# Tuning a nanobody against RimM

The target is the 16S rRNA processing protein RimM from *Mycobacterium tuberculosis*.

Target sequence: MIDADDLPPIDEPDTYYDHQLVGLMVQTATGEGVGVVTEVVHTAAGELLAVKRDSDEVLVPFVRAIVTSVSLDDGIVEIDPPHGLLNLE

Starting nanobody, numbered sequentially: QVQLQESGGGSVQAGGSLKLSCAASGRTSSLYAMGWFRQAPGQDREFVATIINYVMTLYADSVKGRFTISRDNAKNTGYLQMNSLKPEDTAVYYCAATTRLPSKNEGYYQYWGQGTQVTVSS

Computed backbone of the complex, before any changes:
């Protein structure tokens, strides 16, 4: 491919490199802070975000049922997990 | 609520295999993740593996490639297939489960079994 290196990456809302996701702030749809993405875990069935809170981590499946938006510009991952699935207390 | 009972522990020579089972009873339909932790004498309990929503699996680095976690929804039973066992794998293995998003941190798991001993001789 003569011009493959010249092609810009397609801006794909659901396709991200690990380094793009690590460091993003995770918050709920109501703006409640959850933590910071520290690792993307790749499994045969999909990806998990390791989201660090103080001294522990919660594992958040990177799926549309839970992750509603990713804004690299704002540095934010928004989640809206089913009621009761996330307990920050 | 949910009660967990481990089975399948025992003694085996290094290089051998064991398969642990964790039978769940009670309100099991709400369980989101099941996992395994282990505790060797004189050590803190450590994460081994977890399976999330029946499909997504995470392993401690020390067992990756040797252990396989799975879950049978119809039988409400989780499994840990342990291959290529080493003396360092000797520990009491605990099944754990939660209705919430899990973690490698044991504090995220609401329900615990009593543990099953695994002993690996050199």

Every structure and change in binding described here is predicted, not measured.

## Mutant 1

Q: The starting nanobody is our first reference. Its L58 rests on target V41 and L59, while its P102 touches target L59 and shares a backbone hydrogen bond with it. What does L58V/P102L do?

A: The modelled interface deteriorates sharply, leaving no reliable binding pose. Proline's ring may hold the CDR3 loop in shape, though either mutation could be responsible.

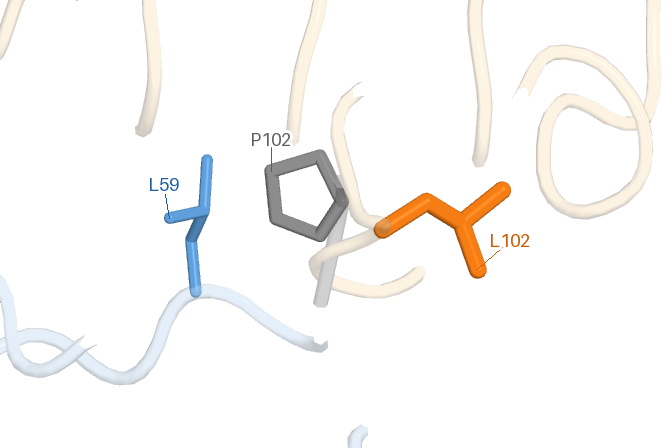
P102L, overlaid on the reference pose, with the old side chain gray, the new one orange and target L59 blue. Throughout, dashed lines are the polar contacts of just the one model drawn; some don't hold up in repeat predictions, and the text doesn't count them.

## Mutant 2

Q: Binder I52, in CDR2, touches target L48 and L59, sharing the latter with binder P102. How does I52F/P102I fare?

A: The predicted effect is strongly negative, and the nanobody's placement is uncertain. Phenylalanine may crowd the site, or the loop may need its proline.

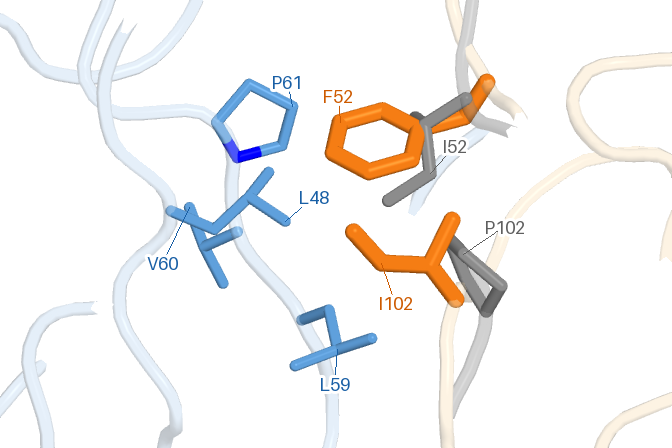
I52F/P102I, overlaid on the reference pose near target L48 and L59.

## Mutant 3

Q: Binder L101 lies against target V58 and L85, hydrogen-bonding backbone to backbone with L85. What if it changes alongside binder L58, in L58H/L101F?

A: The modelled interface deteriorates badly, with no dependable pose. Histidine may be too polar for its hydrophobic patch, or phenylalanine too bulky.

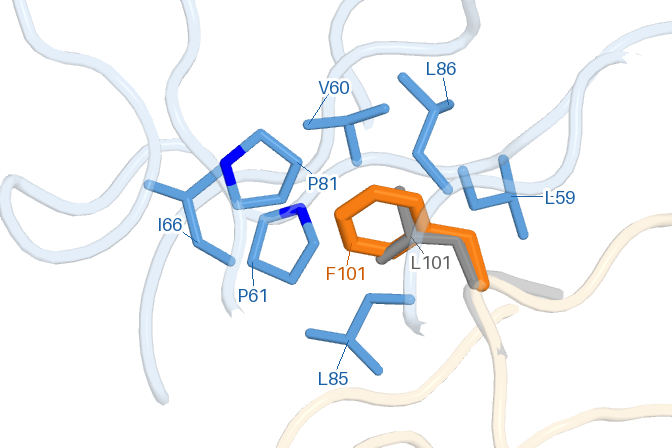
L101F amid target V60, P61, L85 and L86.

## Mutant 4

Q: Binder Y32, in CDR1, leans on target P61 and, like binder L101, on target L85. What comes of Y32Q/L101V?

A: A large negative effect is predicted, and no convincing complex forms. Both mutations remove nonpolar surface, which may leave target L85 poorly covered.

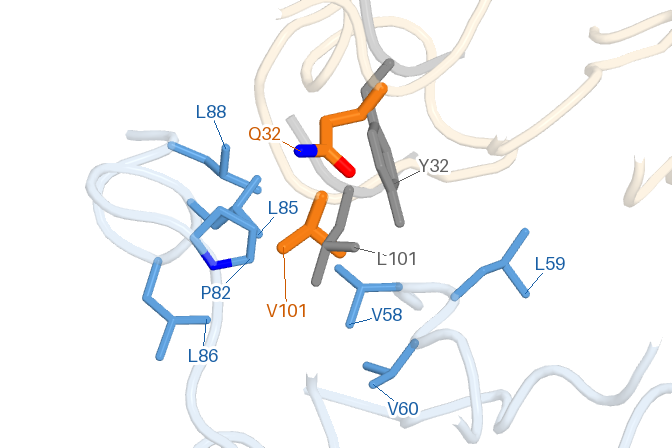
Y32Q/L101V near target V58, L85 and L86.

## Mutant 5

Q: Binder T57 grazes target T43, and binder G107 has no lasting partner. What does T57P/G107R change?

A: The modelled interface improves, making this the reference. P57 settles against target T43, and R107 forms a salt bridge with target D56. Closer packing and complementary charge may both contribute.

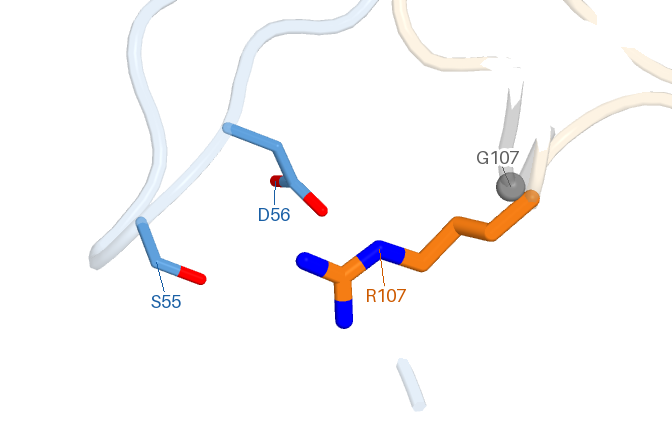
G107R beside target S55 and D56.

## Mutant 6

Q: Binder V55 touches target A45, while binder L101 meets target V58 and L85. What about V55A/L101R?

A: The predicted effect is heavily negative, with no trustworthy pose. Arginine probably sits poorly among hydrophobic neighbours, and alanine offers less surface than valine.

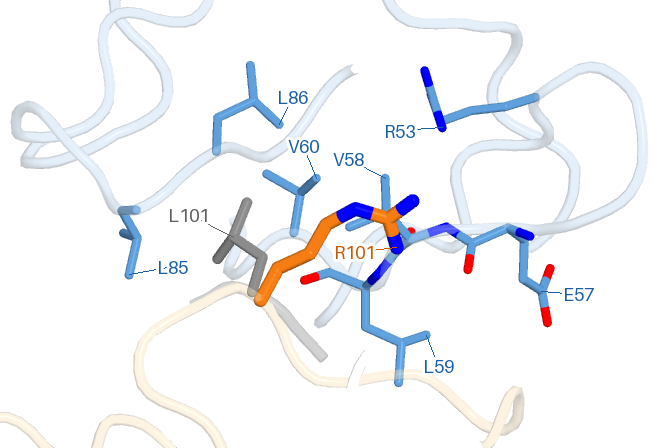
L101R, overlaid on the reference pose near target V58 and L85.

## Mutant 7

Q: Binder S103 hydrogen-bonds to target E57's backbone. Binder Y108 hydrogen-bonds to target R53 and D56 and touches target V58. What happens when both change with L101, in L101P/S103N/Y108F?

A: The modelled interface deteriorates severely, and the pose is unresolved. Proline lacks a backbone NH and phenylalanine lacks tyrosine's hydroxyl, so lost hydrogen bonds are one possible cause.

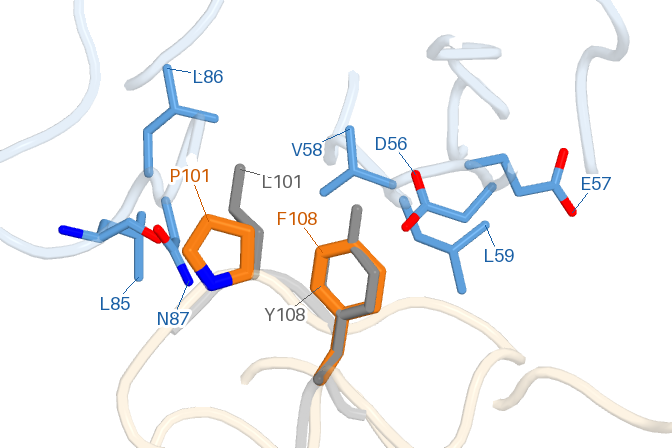
L101P and Y108F, overlaid on the reference pose near target D56, V58 and L85.

## Mutant 8

Q: Binder L58 covers target V41 and L59, while binder K104 only brushes target E57 and L59. How does L58V/K104R compare?

A: The predicted effect is positive, and both mutations join the reference. Valine keeps leucine's partners. R104 forms salt bridges with target E39 and E57, plus a backbone hydrogen bond to E57. Binder S103 and Y108 also gain contacts with E57, though Y108 loses its hydrogen bond to target D56 and its contact with target V58, and binder Y32 leaves target P61.

Arginine's broad charged tip, spanning two acids, likely explains the gain. Valine's acceptance here also points to P102L as the problem in mutant 1.

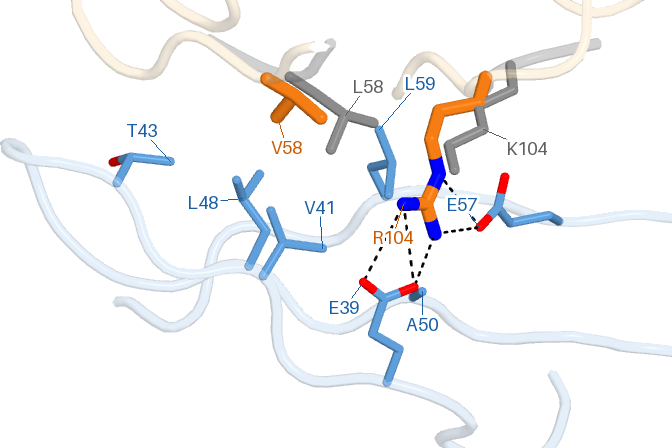
L58V/K104R with target E39, V41, E57 and L59.

## Mutant 9

Q: Binder M56 lies across target A45, G46, L48 and P61. Binder L101 now also reaches target L86, and binder Y108 rests on target D56 and E57. What follows from M56D/L101I/Y108R?

A: The modelled interface deteriorates steeply, without a credible pose. Burying aspartate in a nonpolar patch could be costly, as could isoleucine's different branching.

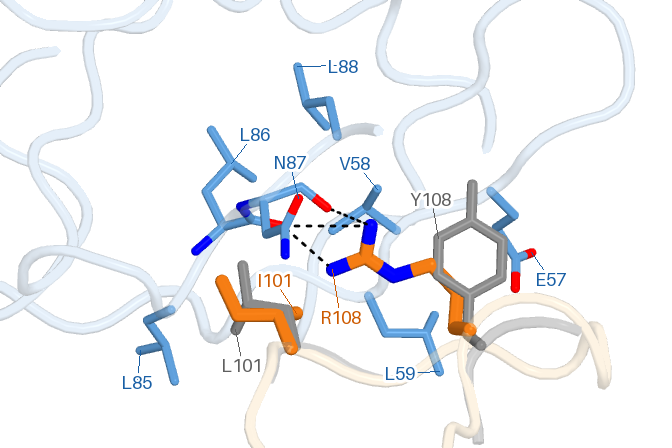
L101I and Y108R near target E57, V58, L85 and L86.

## Mutant 10

Q: Binder P57 now just skims target T43, while binder S103 hydrogen-bonds to target E57's backbone and side chain. What does P57R/S103M do?

A: Its predicted effect is very negative, and the docking is uncertain. Methionine cannot replace serine's hydroxyl, although the new arginine may share the blame.

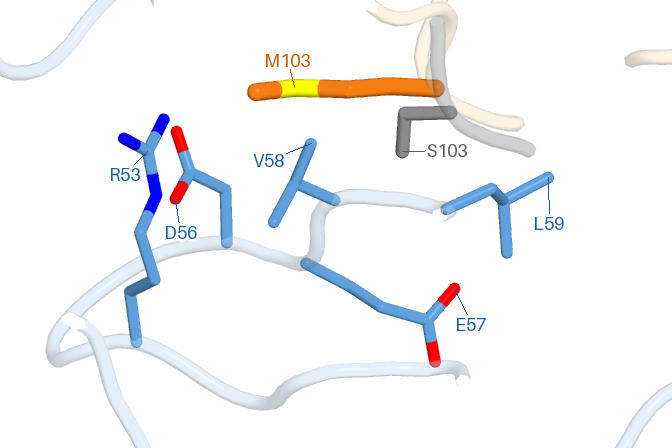
S103M beside target D56, E57 and V58.

## Mutant 11

Q: Binder Y32 and L101 both touch target L85, and binder V58 meets target V41 and L59. How does Y32F/V58S/L101I turn out?

A: The modelled interface deteriorates greatly, with no settled pose. Serine gives up hydrophobic packing, and L101I, shared with mutant 9, may be the less suitable shape.

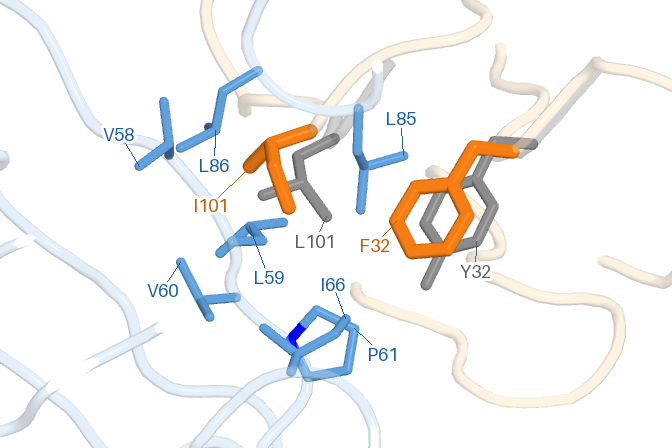
Y32F and L101I near target V58, P61 and L85.

## Mutant 12

Q: Binder N53 and Y54 make no steady target contact, whereas nearby M56 covers target A45, G46, L48 and P61. What about N53D/Y54G/M56F?

A: The modelled interface improves, giving a new reference. F56 keeps methionine's partners, D53 and G54 still lack steady contacts, and binder S103 and Y108 each lose an interaction with target E57. A rigid ring may fill the patch better, but the contacts alone do not explain the gain.

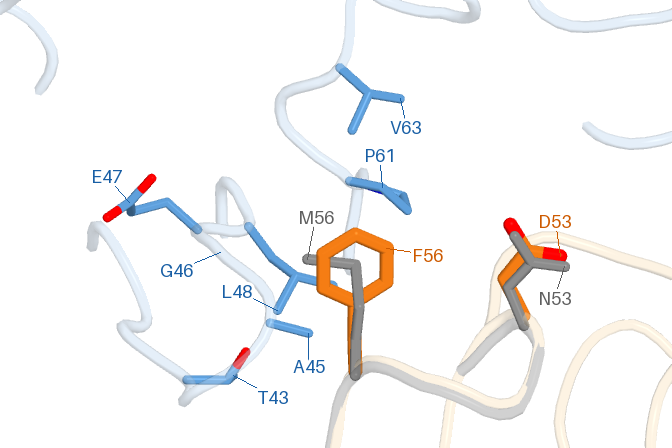
N53D and M56F with target A45, G46, L48 and P61.

## Mutant 13

Q: Binder P57 currently sits against target T43, and binder Y108 against target D56. What does P57S/Y108R bring?

A: The predicted effect is positive, and this becomes the reference. R108 lies on target V58 and hydrogen-bonds to the backbones of target L86 and N87. Binder R100 and S103 gain hydrogen bonds to target N87 and E57, respectively. These bonds plausibly outweigh S57's faint contact with T43 and binder V58's departure from target L59.

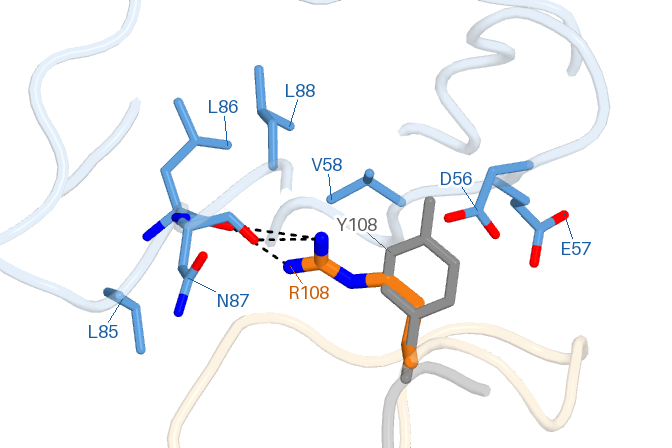
Y108R alongside target V58, L86 and N87.

## Mutant 14

Q: Binder R100 touches target L85 and bonds to target N87's backbone, while binder S103 holds target E57. How does R100K/S103Y fare?

A: The modelled interface deteriorates. K100 retains only packing against N87. Y103 spreads over target D56, E57 and V58 without serine's hydrogen bonds, and binder R104 loses its backbone bond to E57. Extra bulk seems a poor substitute for these polar links.

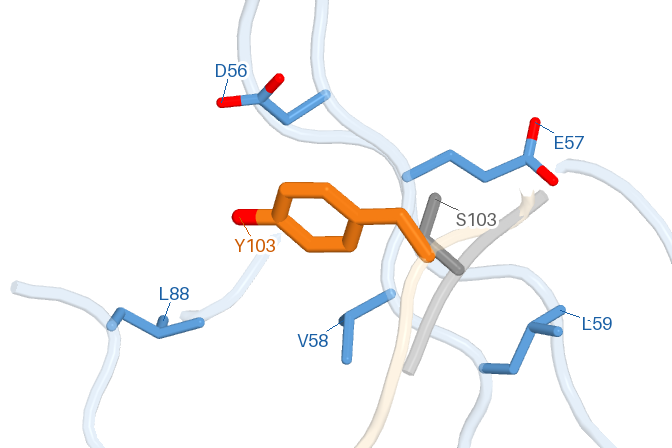
S103Y against target D56, E57 and V58.

## Mutant 15

Q: Binder Y32 touches target L85, binder R104 bridges target E39 and E57, and binder R107 now only grazes target S55 and D56. What results from Y32M/R104K/R107S?

A: The predicted effect is sharply negative. M32 still meets L85 and S107 brushes D56, but K104 has no steady contact. Binder R108 also ends up near the like-charged target R53. The lost salt bridges are the likeliest cause, suggesting that charge alone is insufficient at 104.

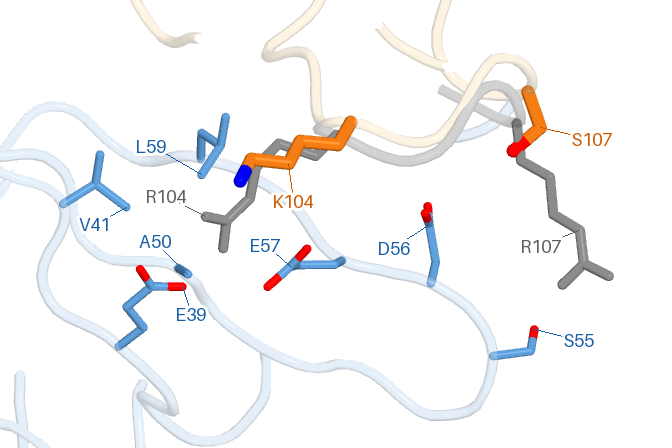
R104K and R107S near target E39, D56 and E57.

## Mutant 16

Q: Binder S103 hydrogen-bonds to target E57, and binder R108 to the backbones of target L86 and N87. What does S103N/R108K do?

A: The predicted effect is negative. N103 keeps the bond to E57's backbone but not its side chain. K108 keeps N87 and gains a salt bridge with target D56, yet loses target V58 and L86. The new bridge apparently cannot offset the losses.

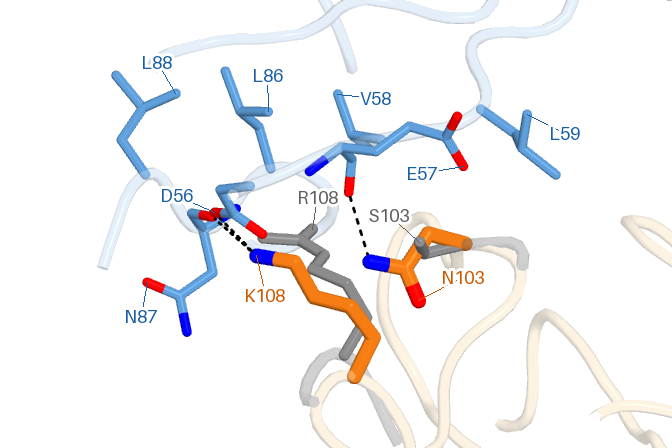
S103N/R108K with target D56, E57, L86 and N87.

## Mutant 17

Q: Binder P102 pairs with target L59's backbone, while binder R108 engages target V58, L86 and N87. How does P102M/R108K compare?

A: The modelled interface deteriorates dramatically. M102 keeps the backbone bond and packs against L59, and K108 behaves as before, while binder R100 and S103 each lose a hydrogen bond. The contacts hardly explain a larger drop than in mutant 16, so proline's rigidity may matter.

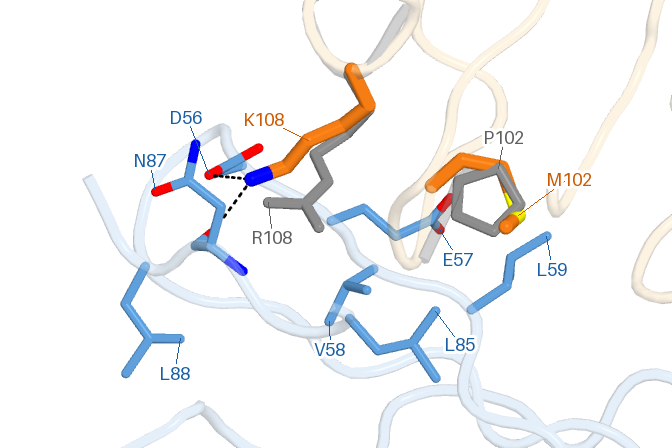
P102M/R108K near target D56, L59 and N87.

## What RimM wants from a binder

The best design is mutant 13, whose modelled interface is greatly improved over the start. It carries N53D/Y54G/M56F/T57S/L58V/K104R/G107R/Y108R.

Final sequence: QVQLQESGGGSVQAGGSLKLSCAASGRTSSLYAMGWFRQAPGQDREFVATIIDGVFSVYADSVKGRFTISRDNAKNTGYLQMNSLKPEDTAVYYCAATTRLPSRNERRYQYWGQGTQVTVSS

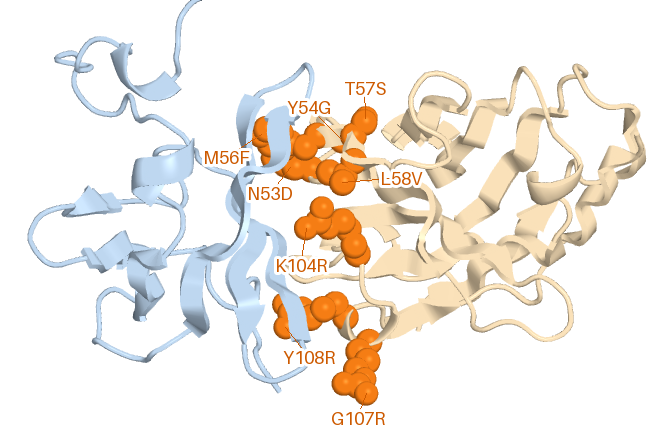
The final complex, with RimM pale blue, the nanobody pale orange and its changed side chains as orange spheres.

The predictions favor hydrophobic side chains in CDR2: I52 on target L59, V55 on target A45, F56 over target L48 and P61, and binder V58 on target V41. In CDR1, Y32 helps cover target L85.

In CDR3, they favor keeping L101 and P102, whose backbones pair with target L85 and L59, and a small hydroxyl at 103 for target E57. Arginine is preferred at 104, facing target E39 and E57, and at 100 and 108, reaching the target backbone around N87.

The predictions discourage replacing binder L101 or P102, enlarging S103, putting polar residues at 56 or 58, and swapping those arginines for lysine. Every mutant combines mutations, so each single-position preference remains an inference.